The surface this antibody covers is mostly helical: a patch of isoleucine, valine and leucine side chains, interspersed with polar and charged residues and bordered by a short strand. It belongs to the anti-sigma F factor antagonist of Bacillota, a protein that helps regulate sporulation. The binder is an antibody Fv, made of a heavy and a light variable domain. Every structure and every effect on binding described here is computed, not measured.

The target sequence is: MGEIVKVKDDMLKINLKGEIDHHIASIIKDEIDRYIEKHKIKNILFNFKDVSFMDSSGVGMIIGRYKKLQKTGGKIGVIYLTPQVKKIFDISGLLNIVNCFRDEREAIEKL

The starting antibody is: VH: QVQLVQSGAEVKKPGASVKVSCKAFGYNFSISSIHWVRQAPGQGLEWVGWILIFGDLTNYAQKFQGRVTMTRDTSISTAYMELSRLRSDDTAVYYCARRSASVSGLAIWGQGTMVTVSS VL: DIQMTQSPSSVSASVGDRVTIACRASESYYNRLNWYQQRPGKAPQLLIYAITSLLSGVPSRFSGSGSGTDFTLTINSLQPEDFATYYCQQSPPNPSTFGGGTKLEIK

Residues are numbered sequentially along each chain, without a standard antibody scheme. In the starting model, CDR-H2 lies against target Val59, Ile63, Tyr66 and Ile97, while CDR-H1 hydrogen-bonds to target Ser92 and Asn96. CDR-H3 meets target Asp90 and Leu95, and the light chain extends to the strand carrying target Asn99 and Phe101. Each variant makes one change to the baseline, the best design up to that point.

Light Tyr30Trp, in CDR-L1, is expected to make little difference. Tyrosine rests against target Phe101, and the larger tryptophan keeps that contact while also reaching Asn99. The wider coverage brings no clear benefit, so tyrosine stays.

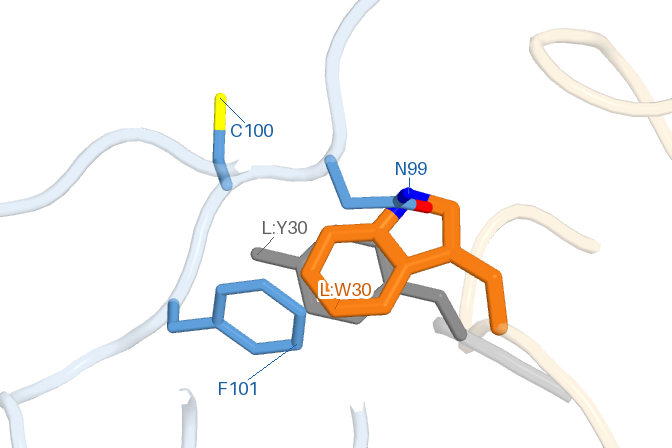
Light Tyr30Trp is shown with the old side chain in gray, the new one in orange, and target Asn99, Cys100 and Phe101 in blue. Each close-up shows one of several predicted models, with close polar atoms joined by dashes; the text counts only contacts that most of the models share.

Heavy Leu57Tyr, in CDR-H2, is expected to hurt badly. Leucine sits against target Tyr66 and Lys67 on a helix, whereas the tyrosine variant cannot be modelled in a reliable position. A long, rigid ring may not fit where leucine does, though there are no trustworthy new contacts to confirm this. The baseline keeps leucine.

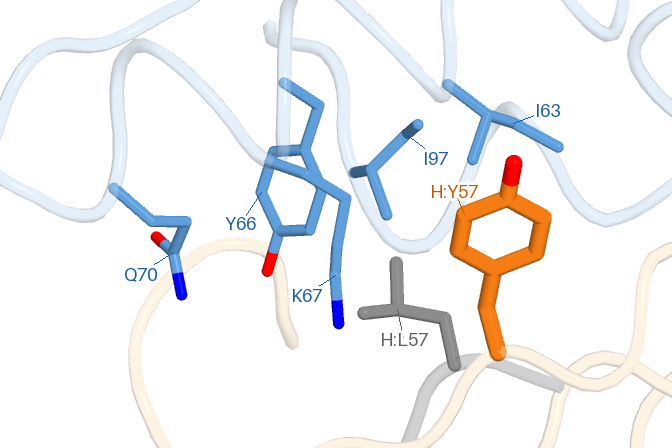
Heavy Leu57Tyr appears with target Ile63, Tyr66, Lys67 and Ile97.

In CDR-H3, heavy Ser102Gly is expected to help a great deal, and it enters the baseline. Both residues hydrogen-bond to target Asp90 through their backbone, so that bond does not need the serine side chain. With glycine, heavy Arg99 also settles against Asp90, although heavy Leu52 loses target Ile63 and heavy Phe54 loses target Ser56. Glycine's small size and backbone freedom may let the loop sit more comfortably against this helix.

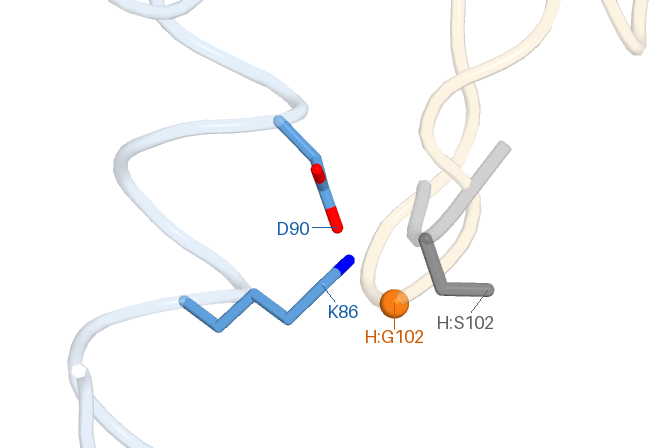
Heavy Ser102Gly is drawn beside target Lys86 and Asp90.

Heavy Ser100Gly, in the same loop, is expected to hurt and is not kept. Either residue only grazes target Asp90, and heavy Leu52 actually gains contacts with target Ile63 and Asn96. The contacts do not explain the loss. One possibility is that glycine here loosens the loop without improving its fit.

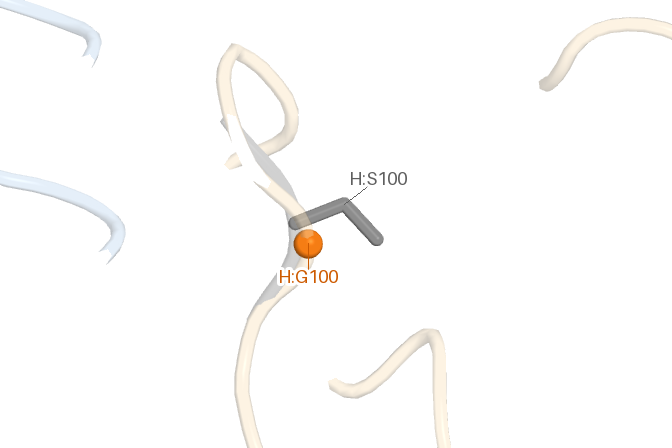
Heavy Ser100Gly is shown with no target residue near enough to draw.

Heavy Ser104Asn, farther along CDR-H3, is expected to hurt binding. Serine lightly brushes target Lys86, Asp90 and Leu95, while asparagine brushes only Leu95. Heavy Arg99 loses its own contact with Leu95, even as heavy Leu52 regains target Ile63. The bulkier amide may nudge the loop out of place, and serine remains.

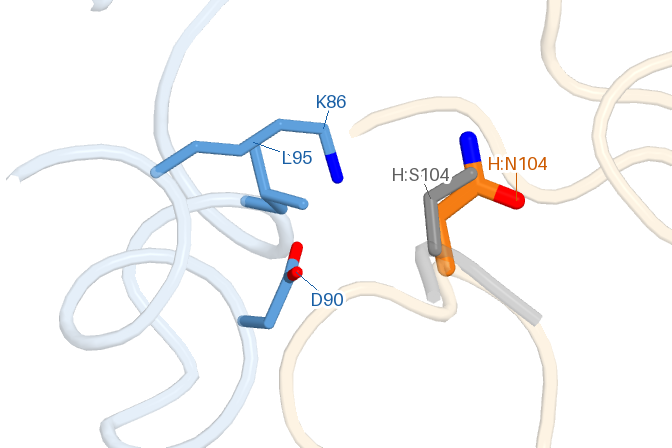
Target Lys86, Asp90 and Leu95 accompany heavy Ser104Asn.

With heavy Gly102Arg, binding is expected to suffer severely. The backbone bond to target Asp90 survives, but arginine brings a positive charge close to target Lys87. Heavy Ala101 comes away from that lysine, and heavy Arg99 from Asp90. Repulsion probably contributes, though uncharged serine also fares much worse than glycine here, so simply having a side chain may be costly. Glycine stays.

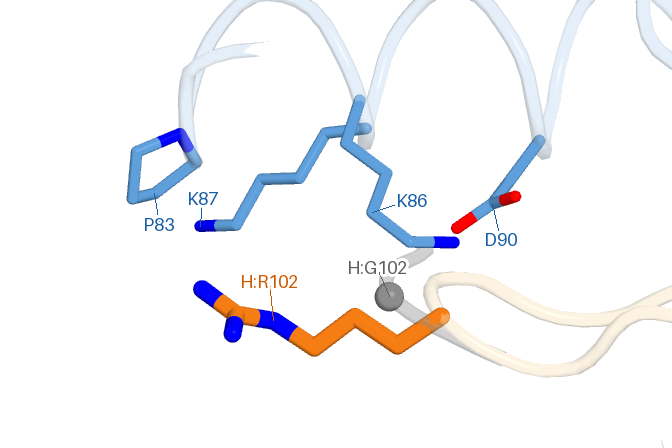
Heavy Gly102Arg is shown with target Pro83, Lys86, Lys87 and Asp90.

Light Tyr30Gln is expected to be roughly neutral. It trades the aromatic contact with target Phe101 for contacts with Asn99 and Cys100, including a hydrogen bond to the Cys100 backbone. Elsewhere, heavy Leu52 gains target Ile63 and heavy Phe54 loses target Val59. The strand seems to accept a polar partner about as readily as a ring, and the baseline is unchanged.

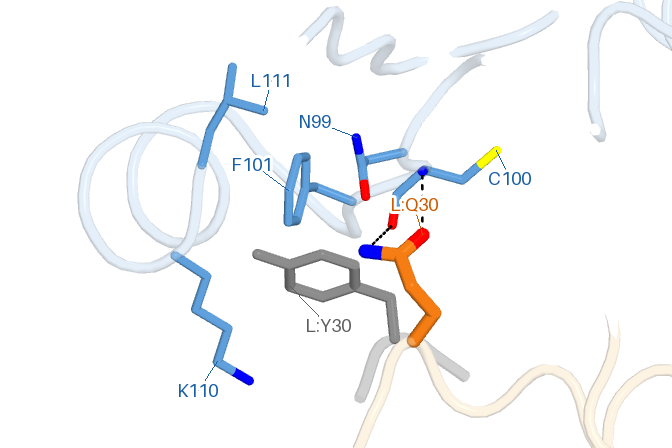
Light Tyr30Gln appears with target residues including Asn99, Cys100 and Phe101.

Heavy Leu52Ile, in CDR-H2, is expected to help and is carried forward. Both isomers lie against target Gly93 and Ile97, so the differences appear elsewhere. Heavy Ser33 gains a backbone-to-backbone hydrogen bond with target Ile91, and light Tyr30 gains a hydrogen bond to target Asn99, while heavy Phe54 loses Val59 on the target. Isoleucine branches closer to the backbone, which may adjust how the antibody seats while preserving the hydrophobic contact.

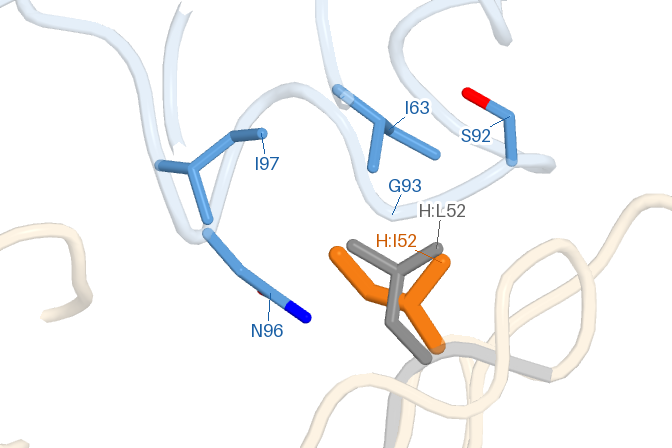
Heavy Leu52Ile is drawn among target Ile63, Ser92, Gly93, Asn96 and Ile97.

Trimming a CDR-H1 side chain with heavy Ile31Ala is expected to hurt greatly. In the baseline, isoleucine fits against target Ser56 and Ser92, whereas alanine only skims Ile91 and Ser92. Other contacts go too: heavy Ile52 with target Ile97, heavy Arg99 with target Leu95, and the bond from light Tyr30 to target Asn99. Isoleucine's bulk appears to brace the wider interface, and it is retained.

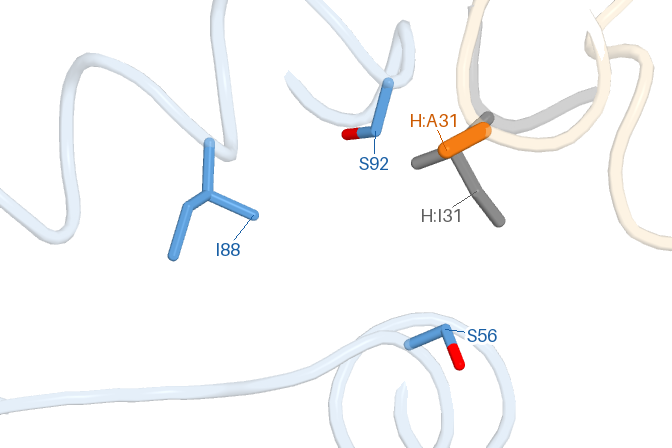
Heavy Ile31Ala is shown near target Ser56, Ile88 and Ser92.

Heavy Arg99Met, in CDR-H3, is expected neither to help nor to hurt much. Arginine lies along target Asp90 and Leu95 and hydrogen-bonds to Asn96, while methionine makes only faint contact with them. The light Tyr30 bond to target Asn99 is also lost. However, heavy Ser104 forms new hydrogen bonds to target Lys86 and Asp90, which may compensate. The baseline keeps arginine.

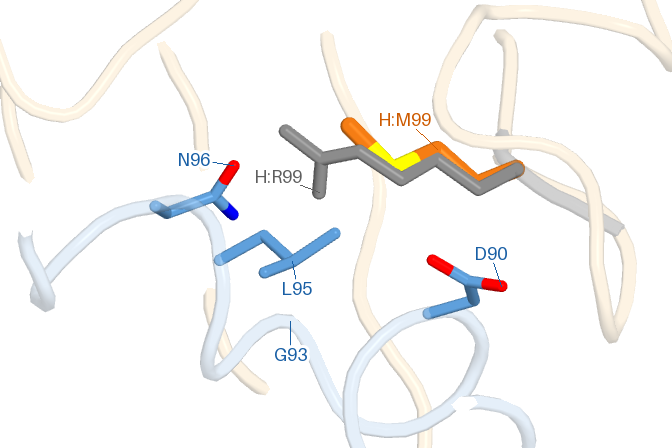
Heavy Arg99Met appears with target Asp90, Gly93, Leu95 and Asn96.

In CDR-L3, light Asn94Gly is expected to help, and this variant becomes the baseline. Asparagine has no consistent contact with the target, but glycine forms a hydrogen bond between its own backbone and that of target Asn96. Light Arg32 also gains a bond to the backbone of target Val98. Meanwhile, light Tyr30 leaves target Asn99 and meets Arg102, and light Pro92 loses target Asn96. Glycine plausibly lets this proline-rich loop turn its backbone toward the target.

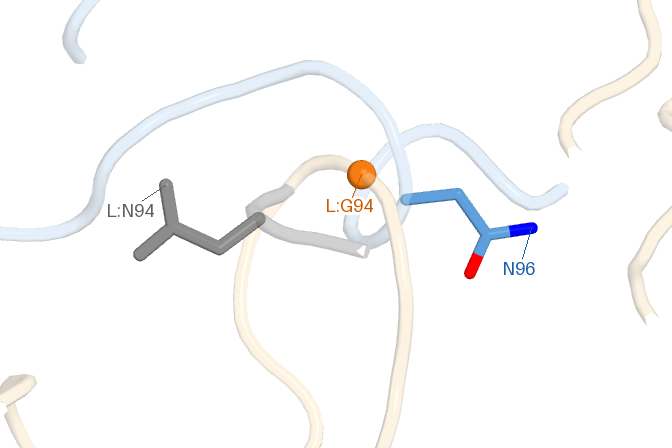
Light Asn94Gly is drawn next to target Asn96.

Heavy Arg98Lys, at the base of CDR-H3, is expected to leave binding about the same. Arginine only just reaches target Ile91, and lysine makes no lasting contact, though heavy Ile31 picks up target Ser92. Exchanging positive side chains at the fringe of the interface seems to matter little, and the change is not adopted.

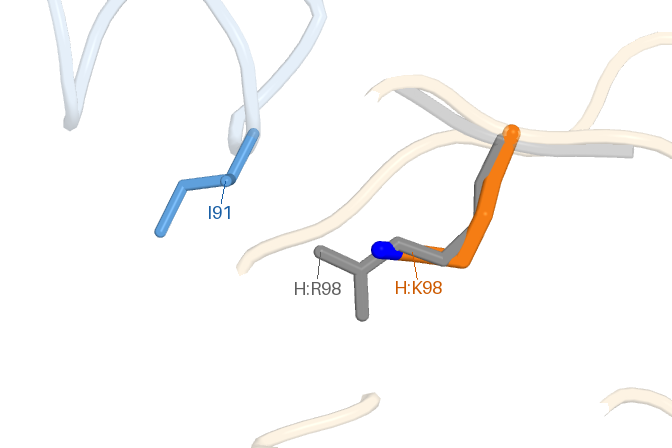
Heavy Arg98Lys is shown with target Ile91.

Heavy Ser32Gly, in CDR-H1, is expected to hurt, so serine stays. Both residues make only glancing contact with target Ile91 and Ser92, but with glycine the neighboring heavy Ile31 loses target Ser56. Serine may matter mainly by holding the loop in a shape that positions that isoleucine.

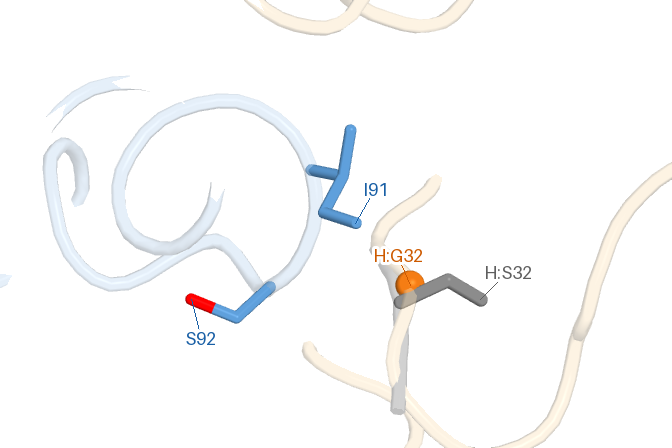
Target Ile91 and Ser92 are drawn beside heavy Ser32Gly.

For heavy Ser100Phe, little effect is expected, and the baseline stands. Despite its size, phenylalanine has the same marginal contact with target Ile91 and Asp90 as serine. Since glycine is expected to hurt here, this position may benefit from the backbone restraint that a side chain provides, with little preference about its size.

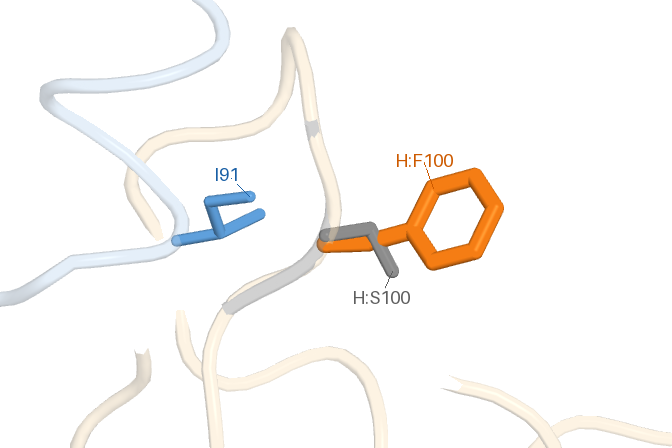
Heavy Ser100Phe appears alongside target Ile91.

Heavy Gly102Ile is expected to hurt sharply and is set aside. Glycine's backbone bond to target Asp90 gives way to a slight touch. Heavy Val103 loses its backbone bond to the same aspartate, and heavy Ala101 loses target Lys87. Serine, arginine and isoleucine differ widely in chemistry, yet all fall far behind glycine, which suggests a constraint of space or backbone shape.

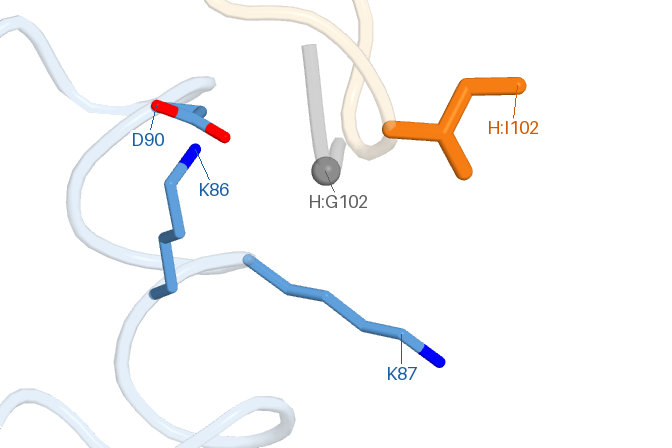
Heavy Gly102Ile is shown with target Lys86, Lys87 and Asp90.

The best design overall combines heavy Ser102Gly, heavy Leu52Ile and light Asn94Gly. It is predicted to bind far better than the start, and its interface is modelled with confidence.

Its sequence is: VH: QVQLVQSGAEVKKPGASVKVSCKAFGYNFSISSIHWVRQAPGQGLEWVGWIIIFGDLTNYAQKFQGRVTMTRDTSISTAYMELSRLRSDDTAVYYCARRSAGVSGLAIWGQGTMVTVSS VL: DIQMTQSPSSVSASVGDRVTIACRASESYYNRLNWYQQRPGKAPQLLIYAITSLLSGVPSRFSGSGSGTDFTLTINSLQPEDFATYYCQQSPPGPSTFGGGTKLEIK

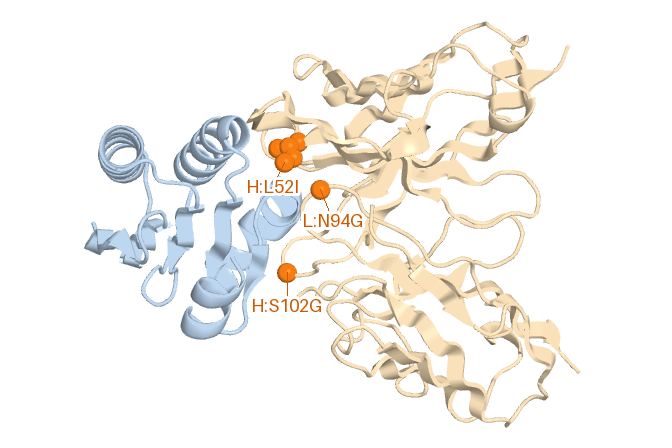
The whole final complex shows the target in pale blue and the antibody in pale orange, with side chains that differ from the start as orange spheres.

Against this target, the predictions favor a binder that brings its backbone close to Asp90 and Asn96. Glycine suits heavy position 102, where it and heavy Val103 bond to target Asp90, and light position 94, where it bonds to target Asn96. Heavy His35 and Arg99 add hydrogen bonds to that asparagine, and light Arg32 engages the target backbone nearby.

Around those bonds, the models favor well-fitted hydrophobic side chains: isoleucine at heavy 31 and 52, and leucine at heavy 57. Heavy Trp50 and Phe54, which were not varied, help cover the patch containing target Val59, Ile63 and Ile97. There is more latitude at light 30 and heavy 98, 99 and 100, each of which tolerates at least one alternative.

The predictions argue against a side chain at heavy 102, including a positive one near target Lys87, and against tyrosine at heavy 57, alanine at heavy 31 and asparagine at heavy 104. They also disfavor glycine at heavy 32 and 100. In these variants, glycine is expected to help only where its backbone hydrogen-bonds to the target.